# Design review: a minibinder against a Roadblock/LAMTOR2 domain

A site made of a strand edge and neighbouring helices poses a mixed chemical problem: exposed backbone needs hydrogen-bond partners, nonpolar side chains need cover, and nearby charges must be accommodated. Here the site belonged to a Roadblock/LAMTOR2 domain-containing protein from Desulfoluna, and the binder had 76 residues.

Target sequence: MTTILDFIKIARIKGVDSYCLVAADGRRMAGNTTHADAFCGDLARLARESAKATEDTSFDPPESLSIRGPETSLIIIPVGGYTLGITTAAETPEGPLINDVQAFLRRIRHQHTVSQKS

Starting binder: MRSRFERILAHVRAKEEEEIDFSYPGYRKDRPDGEPPPVVRVRVRNGELTAEFFSPDGEPDEEIVERLERVVEAFR

Folding the sequences together gives this model.
């Protein structure tokens, strides 16, 4: 519960329009927008399949995925057993935004023991 | 379409033109400061998937490229 409440602060990061945290099975755990269950499942599946693509290779799993739409970009970041999705305006420089989000996630790890219930 | 998340994935499924970048910071465990992370970019053009590996070294890894093409195809 504490870890999920910390994720609410992601909405405060400059450039983040919306966020969604989904479990490995695609269930929505947190977010500031409403999503269809199928969409949440697709988010988790895309993250999972891209990580699977690196198995038995010299590559580590991807740290992030970025999907560019005409108005909005979607950034997907694996966080332990969860998948974090973030939207931003298409004109937002994604590099600095990803760095800010990753820095925030590192701070959460330092300040708290992540607790997950199945 | 109600959310920006739903609009983006609908864009990918429309299969016109799209780019999906897979960032691999861990690909180079000893990555020099300031060097951008390697990226695999999967692009749809004229209904065909193509993927390229972008790295400071410039060498493609055909296996990871093919695997990520299949991941993107599964969402089309």
């Amino acid at each position: 519960m504490t870890t999920i409440l910390d994720f609410i602060k992601i909405a405060r990061i400059k450039g983040v329009d919306s966020y969604c945290l989904v479990a490995a099975d695609g269930r929505r755990m947190a977010g500031n927008t409403t999503h269809a269950d199928a969409f949440c499942g697709d988010l988790a599946r895309l993250a999972r399949e891209s990580a699977k693509a690196t198995e038995d290779t010299s590559f580590d799993p991807p740290e992030s995925l970025s999907i560019r739409g005409p108005e909005t970009s979607l950034i997907i970041i694996p966080v332990g057993g969860y998948t974090l999705g973030i939207t931003t305006a298409a004109e937002t420089p994604e590099g600095p935004l990803i760095n800010d989000v990753q820095a925030f996630l590192r701070r959460i790890r330092h300040q708290h023991t992540v607790s997950q219930k199945s | 379409m109600r959310s920006r998340f739903e609009r983006i994935l609908a864009h990918v499924r429309a299969k016109e033109e799209e780019e999906i970048d897979f960032s691999y910071p861990g690909y180079r465990k000893d990555r020099p400061d300031g060097e951008p992370p390697p990226v695999v970019r999967v692009r749809v053009r004229n209904g065909e998937l193509t993927a390229e590996f972008f790295s400071p070294d410039g060498e493609p890894d055909e296996e990871i490229v093919e695997r990520l093409e299949r991941v993107v195809e599964a969402f089309r």

All structures and outcomes came from computing and comparing predicted interfaces, not from measurement. Each mutant was built on and compared with the reference, the best design so far. Mutated positions always belong to the binder.

## The first strand and its adjoining loop

The first mutant combined F to V at position 22 with K to R at position 29. F22 had rested on target S50 and L65, while K29 grazed target D60. This mutant was predicted to perform worse than the reference. It had no reliable placement, and neither mutation could be blamed alone.

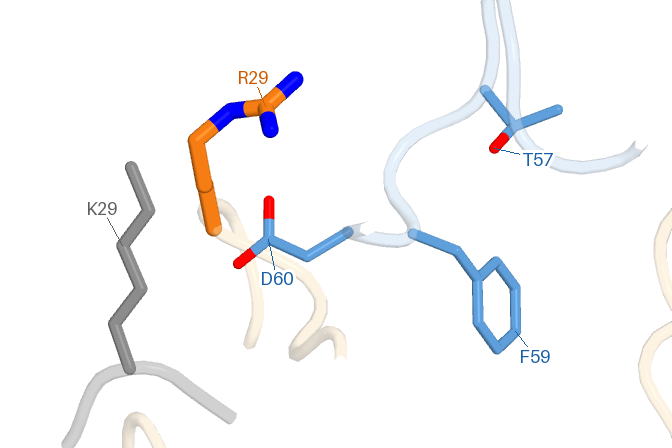
K to R at position 29, overlaid on the reference pose, with the old side chain gray, the new one orange, and target T57, F59 and D60 blue. Throughout, dashed lines are the polar contacts of just the one model drawn; some don't hold up in repeat predictions, and the text doesn't count them.

Y to R at position 24 replaced a ring lying against target T54, F59 and P62. After this mutation, predicted affinity was lower. The binding arrangement was uncertain, but a charge probably suited this largely nonpolar patch poorly.

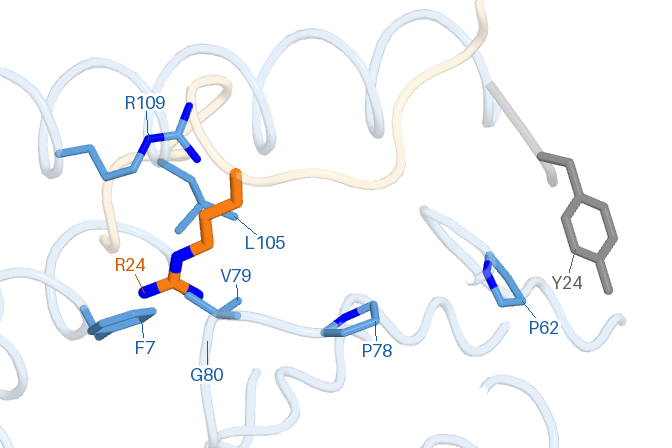
Y to R at position 24, overlaid on the reference pose near target F7, P62 and V79.

## The binder's helices and central strand

V to I at position 71 enlarged a side chain touching target E49. Introducing it lowered predicted affinity. No dependable complex emerged; there may have been little room for the extra carbon.

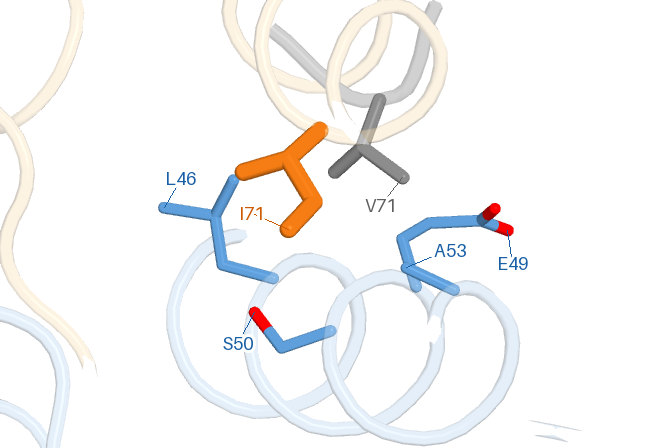
V to I at position 71, with target L46, E49, S50 and A53.

F to V at position 5 changed a first-helix residue with no consistent target contact. The mutant was predicted to fare worse than the reference. Its placement was unresolved, and the contacts did not explain the loss.

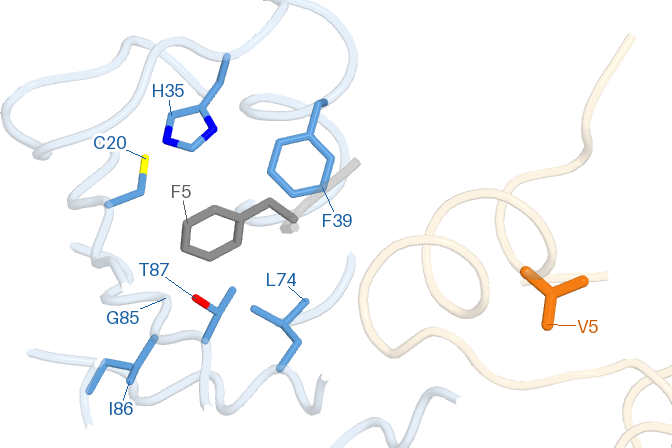
F to V at position 5, overlaid on the reference pose near target F39 and L74.

V to Y at position 12 put a large ring where valine had brushed target I67. Afterwards, computed affinity was lower. The complex could not be modelled confidently, perhaps because tyrosine was too bulky.

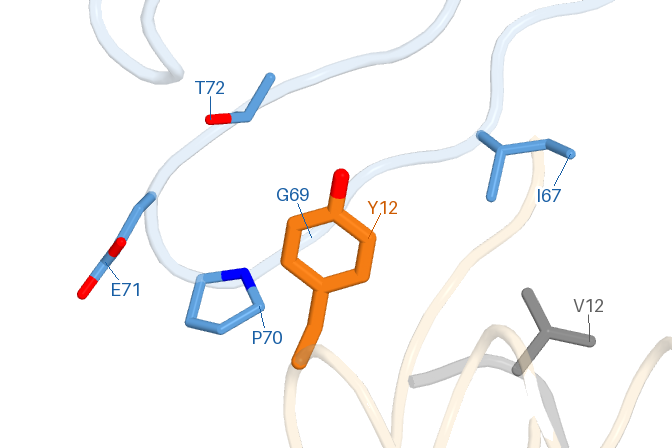
V to Y at position 12, overlaid on the reference pose near target I67, G69 and T72.

F to V at position 75 shortened a second-helix residue lying across target D42, R45 and L46. The mutation reduced predicted affinity. New contacts were uncertain, but valine probably could not cover the same surface.

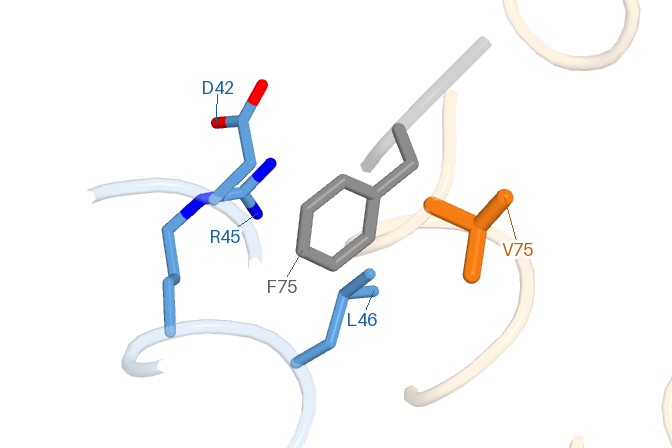
F to V at position 75, with target D42, R45 and L46.

F to Q at position 22 exchanged the strand's ring, against target S50 and L65, for an amide. This mutant was predicted to underperform the reference. No clear binding mode remained, suggesting a need for nonpolar bulk here.

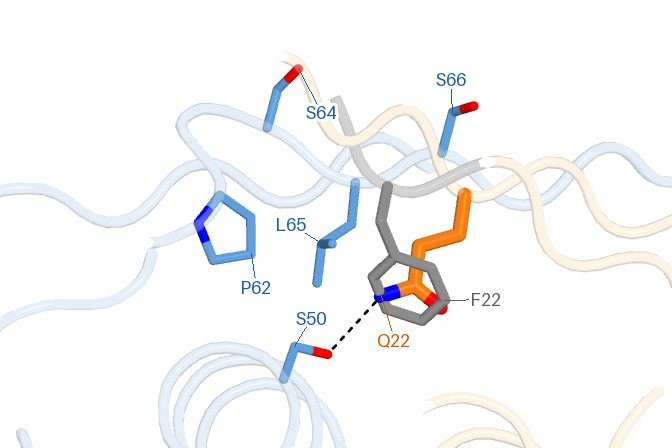
F to Q at position 22, with target S50, L65 and S66.

F to L at position 5 came with L to V at position 68. F5 had no regular partner, whereas L68 touched target A53. With both mutations, expected affinity was lower. The pose was unreliable; smaller side chains may have loosened helix packing, though their effects were not separated.

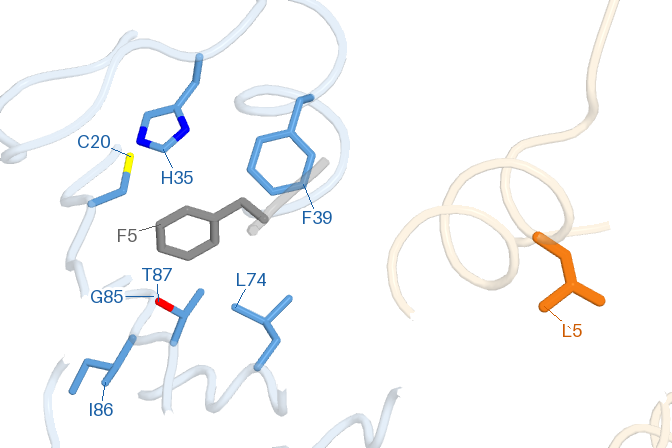
F to L at position 5, overlaid on the reference pose near target F39 and L74.

A to Y at position 74 enlarged a residue that just reached target R45. Introducing tyrosine lowered modelled affinity. Without a trustworthy complex, the cause remained unclear.

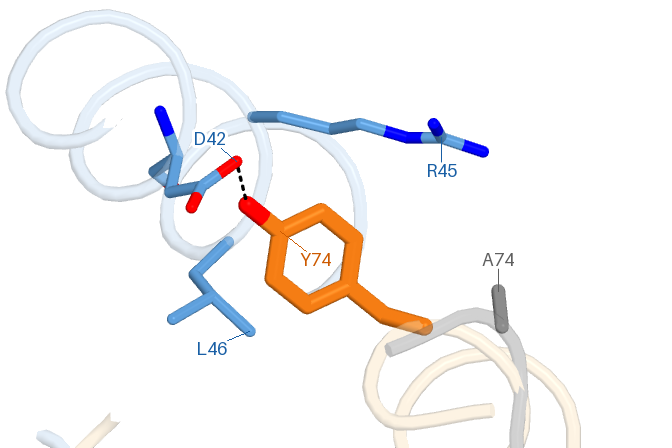
A to Y at position 74, with target D42, R45 and L46.

## The strand pairing

S to V at position 23 altered a residue whose backbone hydrogen-bonded to that of target S64. The mutant was predicted to perform far better and became the reference. V23 paired with target S66 instead and leaned on target R68. Binder Y24 gained a hydrogen bond to target S50 and contact with target L65, while leaving target T54. Valine favors extended backbone, so it may have stabilized the strand in this shifted register.

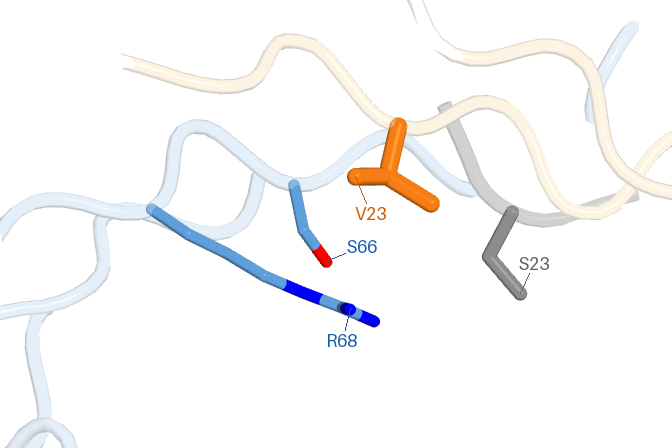
S to V at position 23, with the old binder overlaid on the new pose near target S66 and R68.

## Around the target's F59 loop

R to D at position 67 removed an arginine that hydrogen-bonded to the backbone of target A53 and E55 and touched target T57. After the mutation, predicted affinity was far lower. No convincing pose remained. Short, negative aspartate presumably could not replace a long donor to backbone carbonyls.

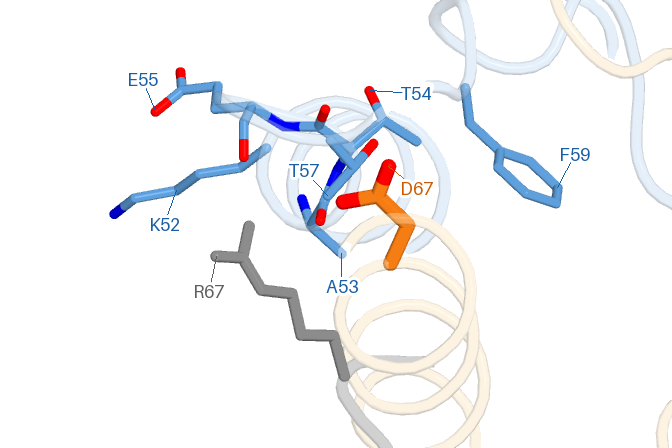
R to D at position 67, overlaid on the reference pose near target A53, E55 and T57.

I to Y at position 64 changed a residue nestled against target T54 and F59. Introducing it sharply lowered predicted affinity. The binder could not be placed reliably, possibly because the ring overfilled this space.

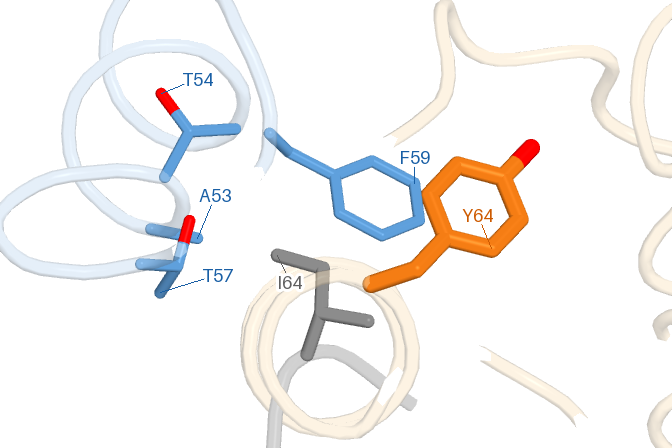
I to Y at position 64, overlaid on the reference pose near target T54 and F59.

P to N at position 38 changed a second-strand residue without a lasting target contact. This mutant was predicted to outperform the reference, and N38 was carried forward with V23. N38 met target F59, while binder H11 gained a hydrogen bond to target H35, and binder V12 and A14 reached target T72 and P70, respectively. These distant gains suggested that removing proline changed how the whole binder sat.

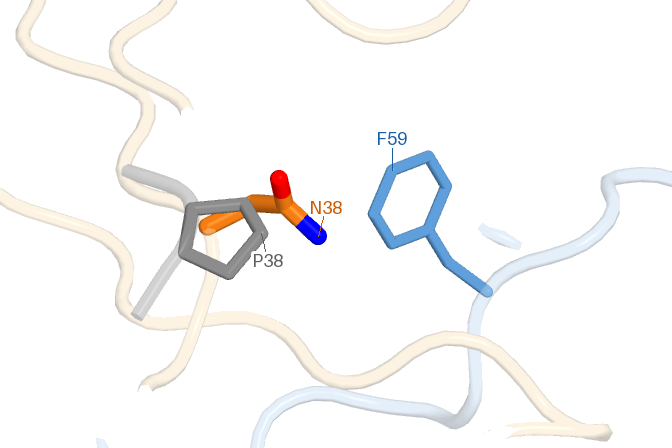
P to N at position 38, with target F59.

## The target's edge strand and flanking surfaces

V to N at position 12 made a residue against target G69 and T72 polar. Afterwards, computed affinity was far lower. The pose shifted, N12 only skimmed target I67, R68 and G69, and binder R4 and R7 lost their respective packing against target D42 and A38. Together with the tyrosine result, this suggested a preference for a compact nonpolar side chain.

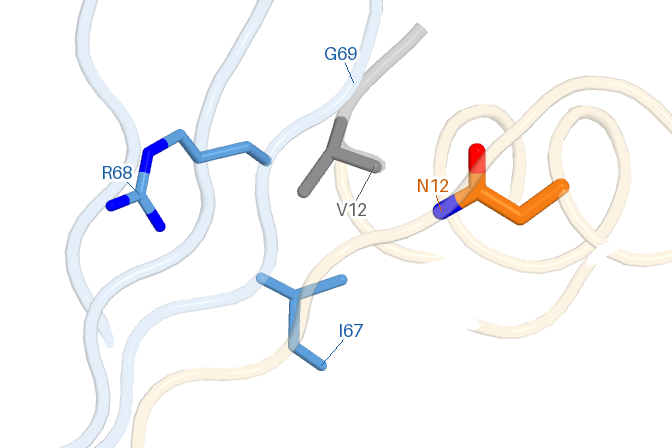
V to N at position 12, with the old binder overlaid on the new pose near target I67, R68 and G69.

D to E at position 21 lengthened a residue paired through its backbone with target R68. The mutation lowered predicted affinity. E21 kept that bond and added a salt bridge to the same arginine, but binder R7 lost its salt bridge to target D42, and binder H11 its hydrogen bond to target H35. Losses along the helix may have outweighed the local gain.

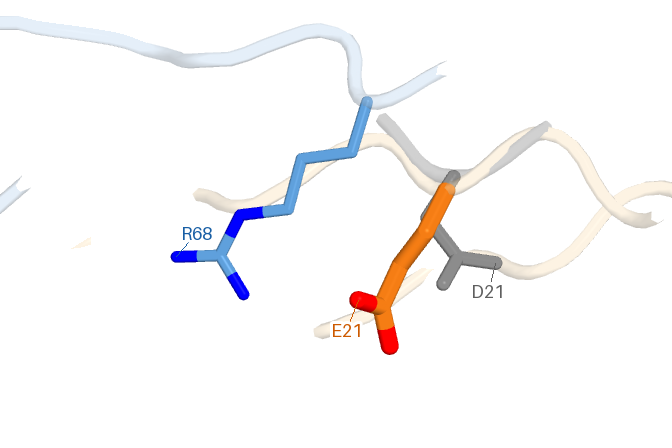
D to E at position 21, with target R68.

N to Y at position 38 was combined with F to E at position 75. N38 had touched target F59, and F75 had covered target D42, R45 and L46. The mutant was predicted to perform far worse than the reference. It had no dependable pose. Losing F75 was a plausible cause, given the earlier valine result, but Y38 could also have contributed.

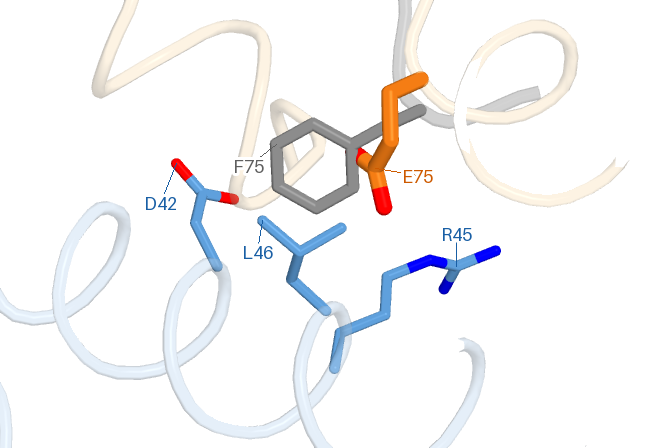
F to E at position 75, overlaid on the reference pose near target D42, R45 and L46.

H to A at position 11 accompanied V to D at position 23. H11 had hydrogen-bonded to target H35 and touched target F39; V23 had paired with target S66 and contacted target R68. After these mutations, expected affinity was far lower. A11 retained only the F39 contact, while D23 kept the pairing and formed a salt bridge with target R68. The missing histidine bond, aspartate's weak strand preference, or both might have been responsible.

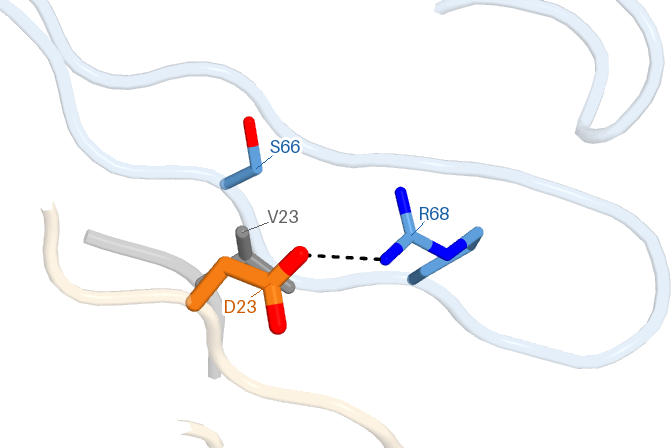
V to D at position 23, with target S66 and R68.

F to P at position 22 removed a ring that now lay against target L46 and I67. Introducing proline greatly reduced predicted affinity. The complex was unresolved. Like valine and glutamine, proline probably covered too little surface, and it may also have distorted the strand.

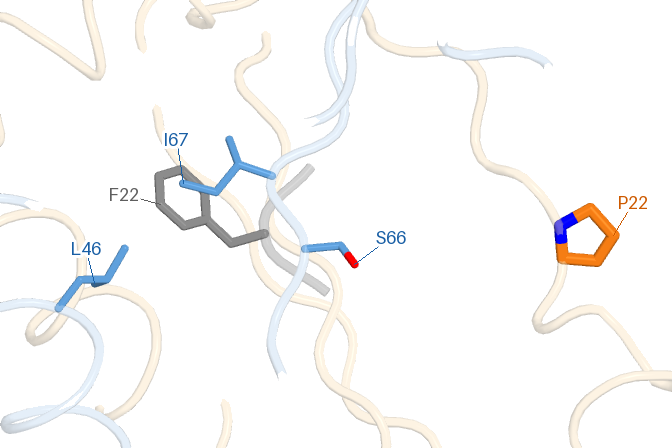
F to P at position 22, overlaid on the reference pose near target L46, S66 and I67.

I to V at position 20 came with G to I at position 26. I20 had lightly touched target I67, R68 and G69, and G26 had grazed target F59. The mutant was predicted to perform better than the reference, and both mutations were kept. V20 remained peripheral, whereas I26 settled against target F59 and P62. That added nonpolar cover was a plausible explanation, although neither mutation was tested alone.

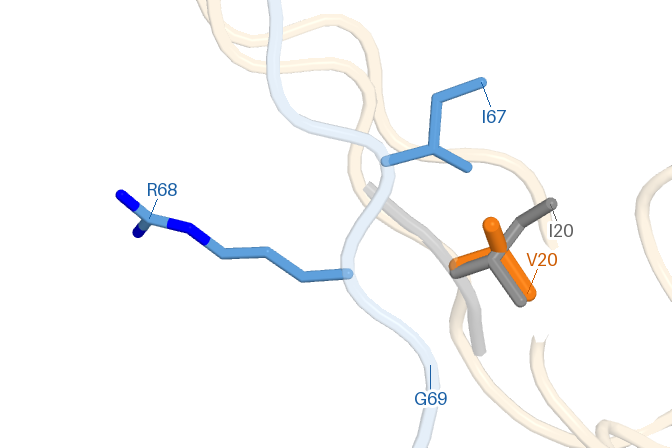
I to V at position 20, with target I67, R68 and G69.

## The whole interface

The best design overall carried V20, V23, I26 and N38. It was predicted to bind far better than the start, with a confidently modelled interface, although N38 no longer appeared among its target contacts.

Final binder: MRSRFERILAHVRAKEEEEVDFVYPIYRKDRPDGEPPNVVRVRVRNGELTAEFFSPDGEPDEEIVERLERVVEAFR

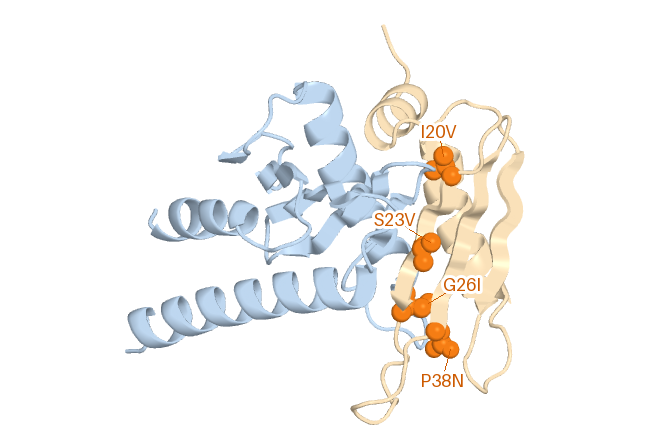
The final complex, with the target pale blue, the binder pale orange, and side chains that differ from the start as orange spheres.

The predictions favored a binder strand paired through D21 and V23 with the backbone of target R68 and S66, with a strand-forming, nonpolar residue at position 23. Aromatic residues at binder positions 22 and 24 covered the surface between the target's helix and strand. Around target F59, the preferred design had isoleucines at positions 26 and 64, with a long hydrogen-bond donor at position 67 reaching the nearby target backbone. The binder's helices fared best with compact valines at 12 and 71 and phenylalanine at 75, while its R7 and H11 supplied polar contacts to target D42 and H35.

The predictions argued against removing the binder's rings at 5, 22, 24 or 75, adding bulk at 12, 64, 71 or 74, making position 12 polar, or reversing the charge at 67. They also gave no support to pursuing a salt bridge with target R68, since both mutants that formed one fell behind their reference.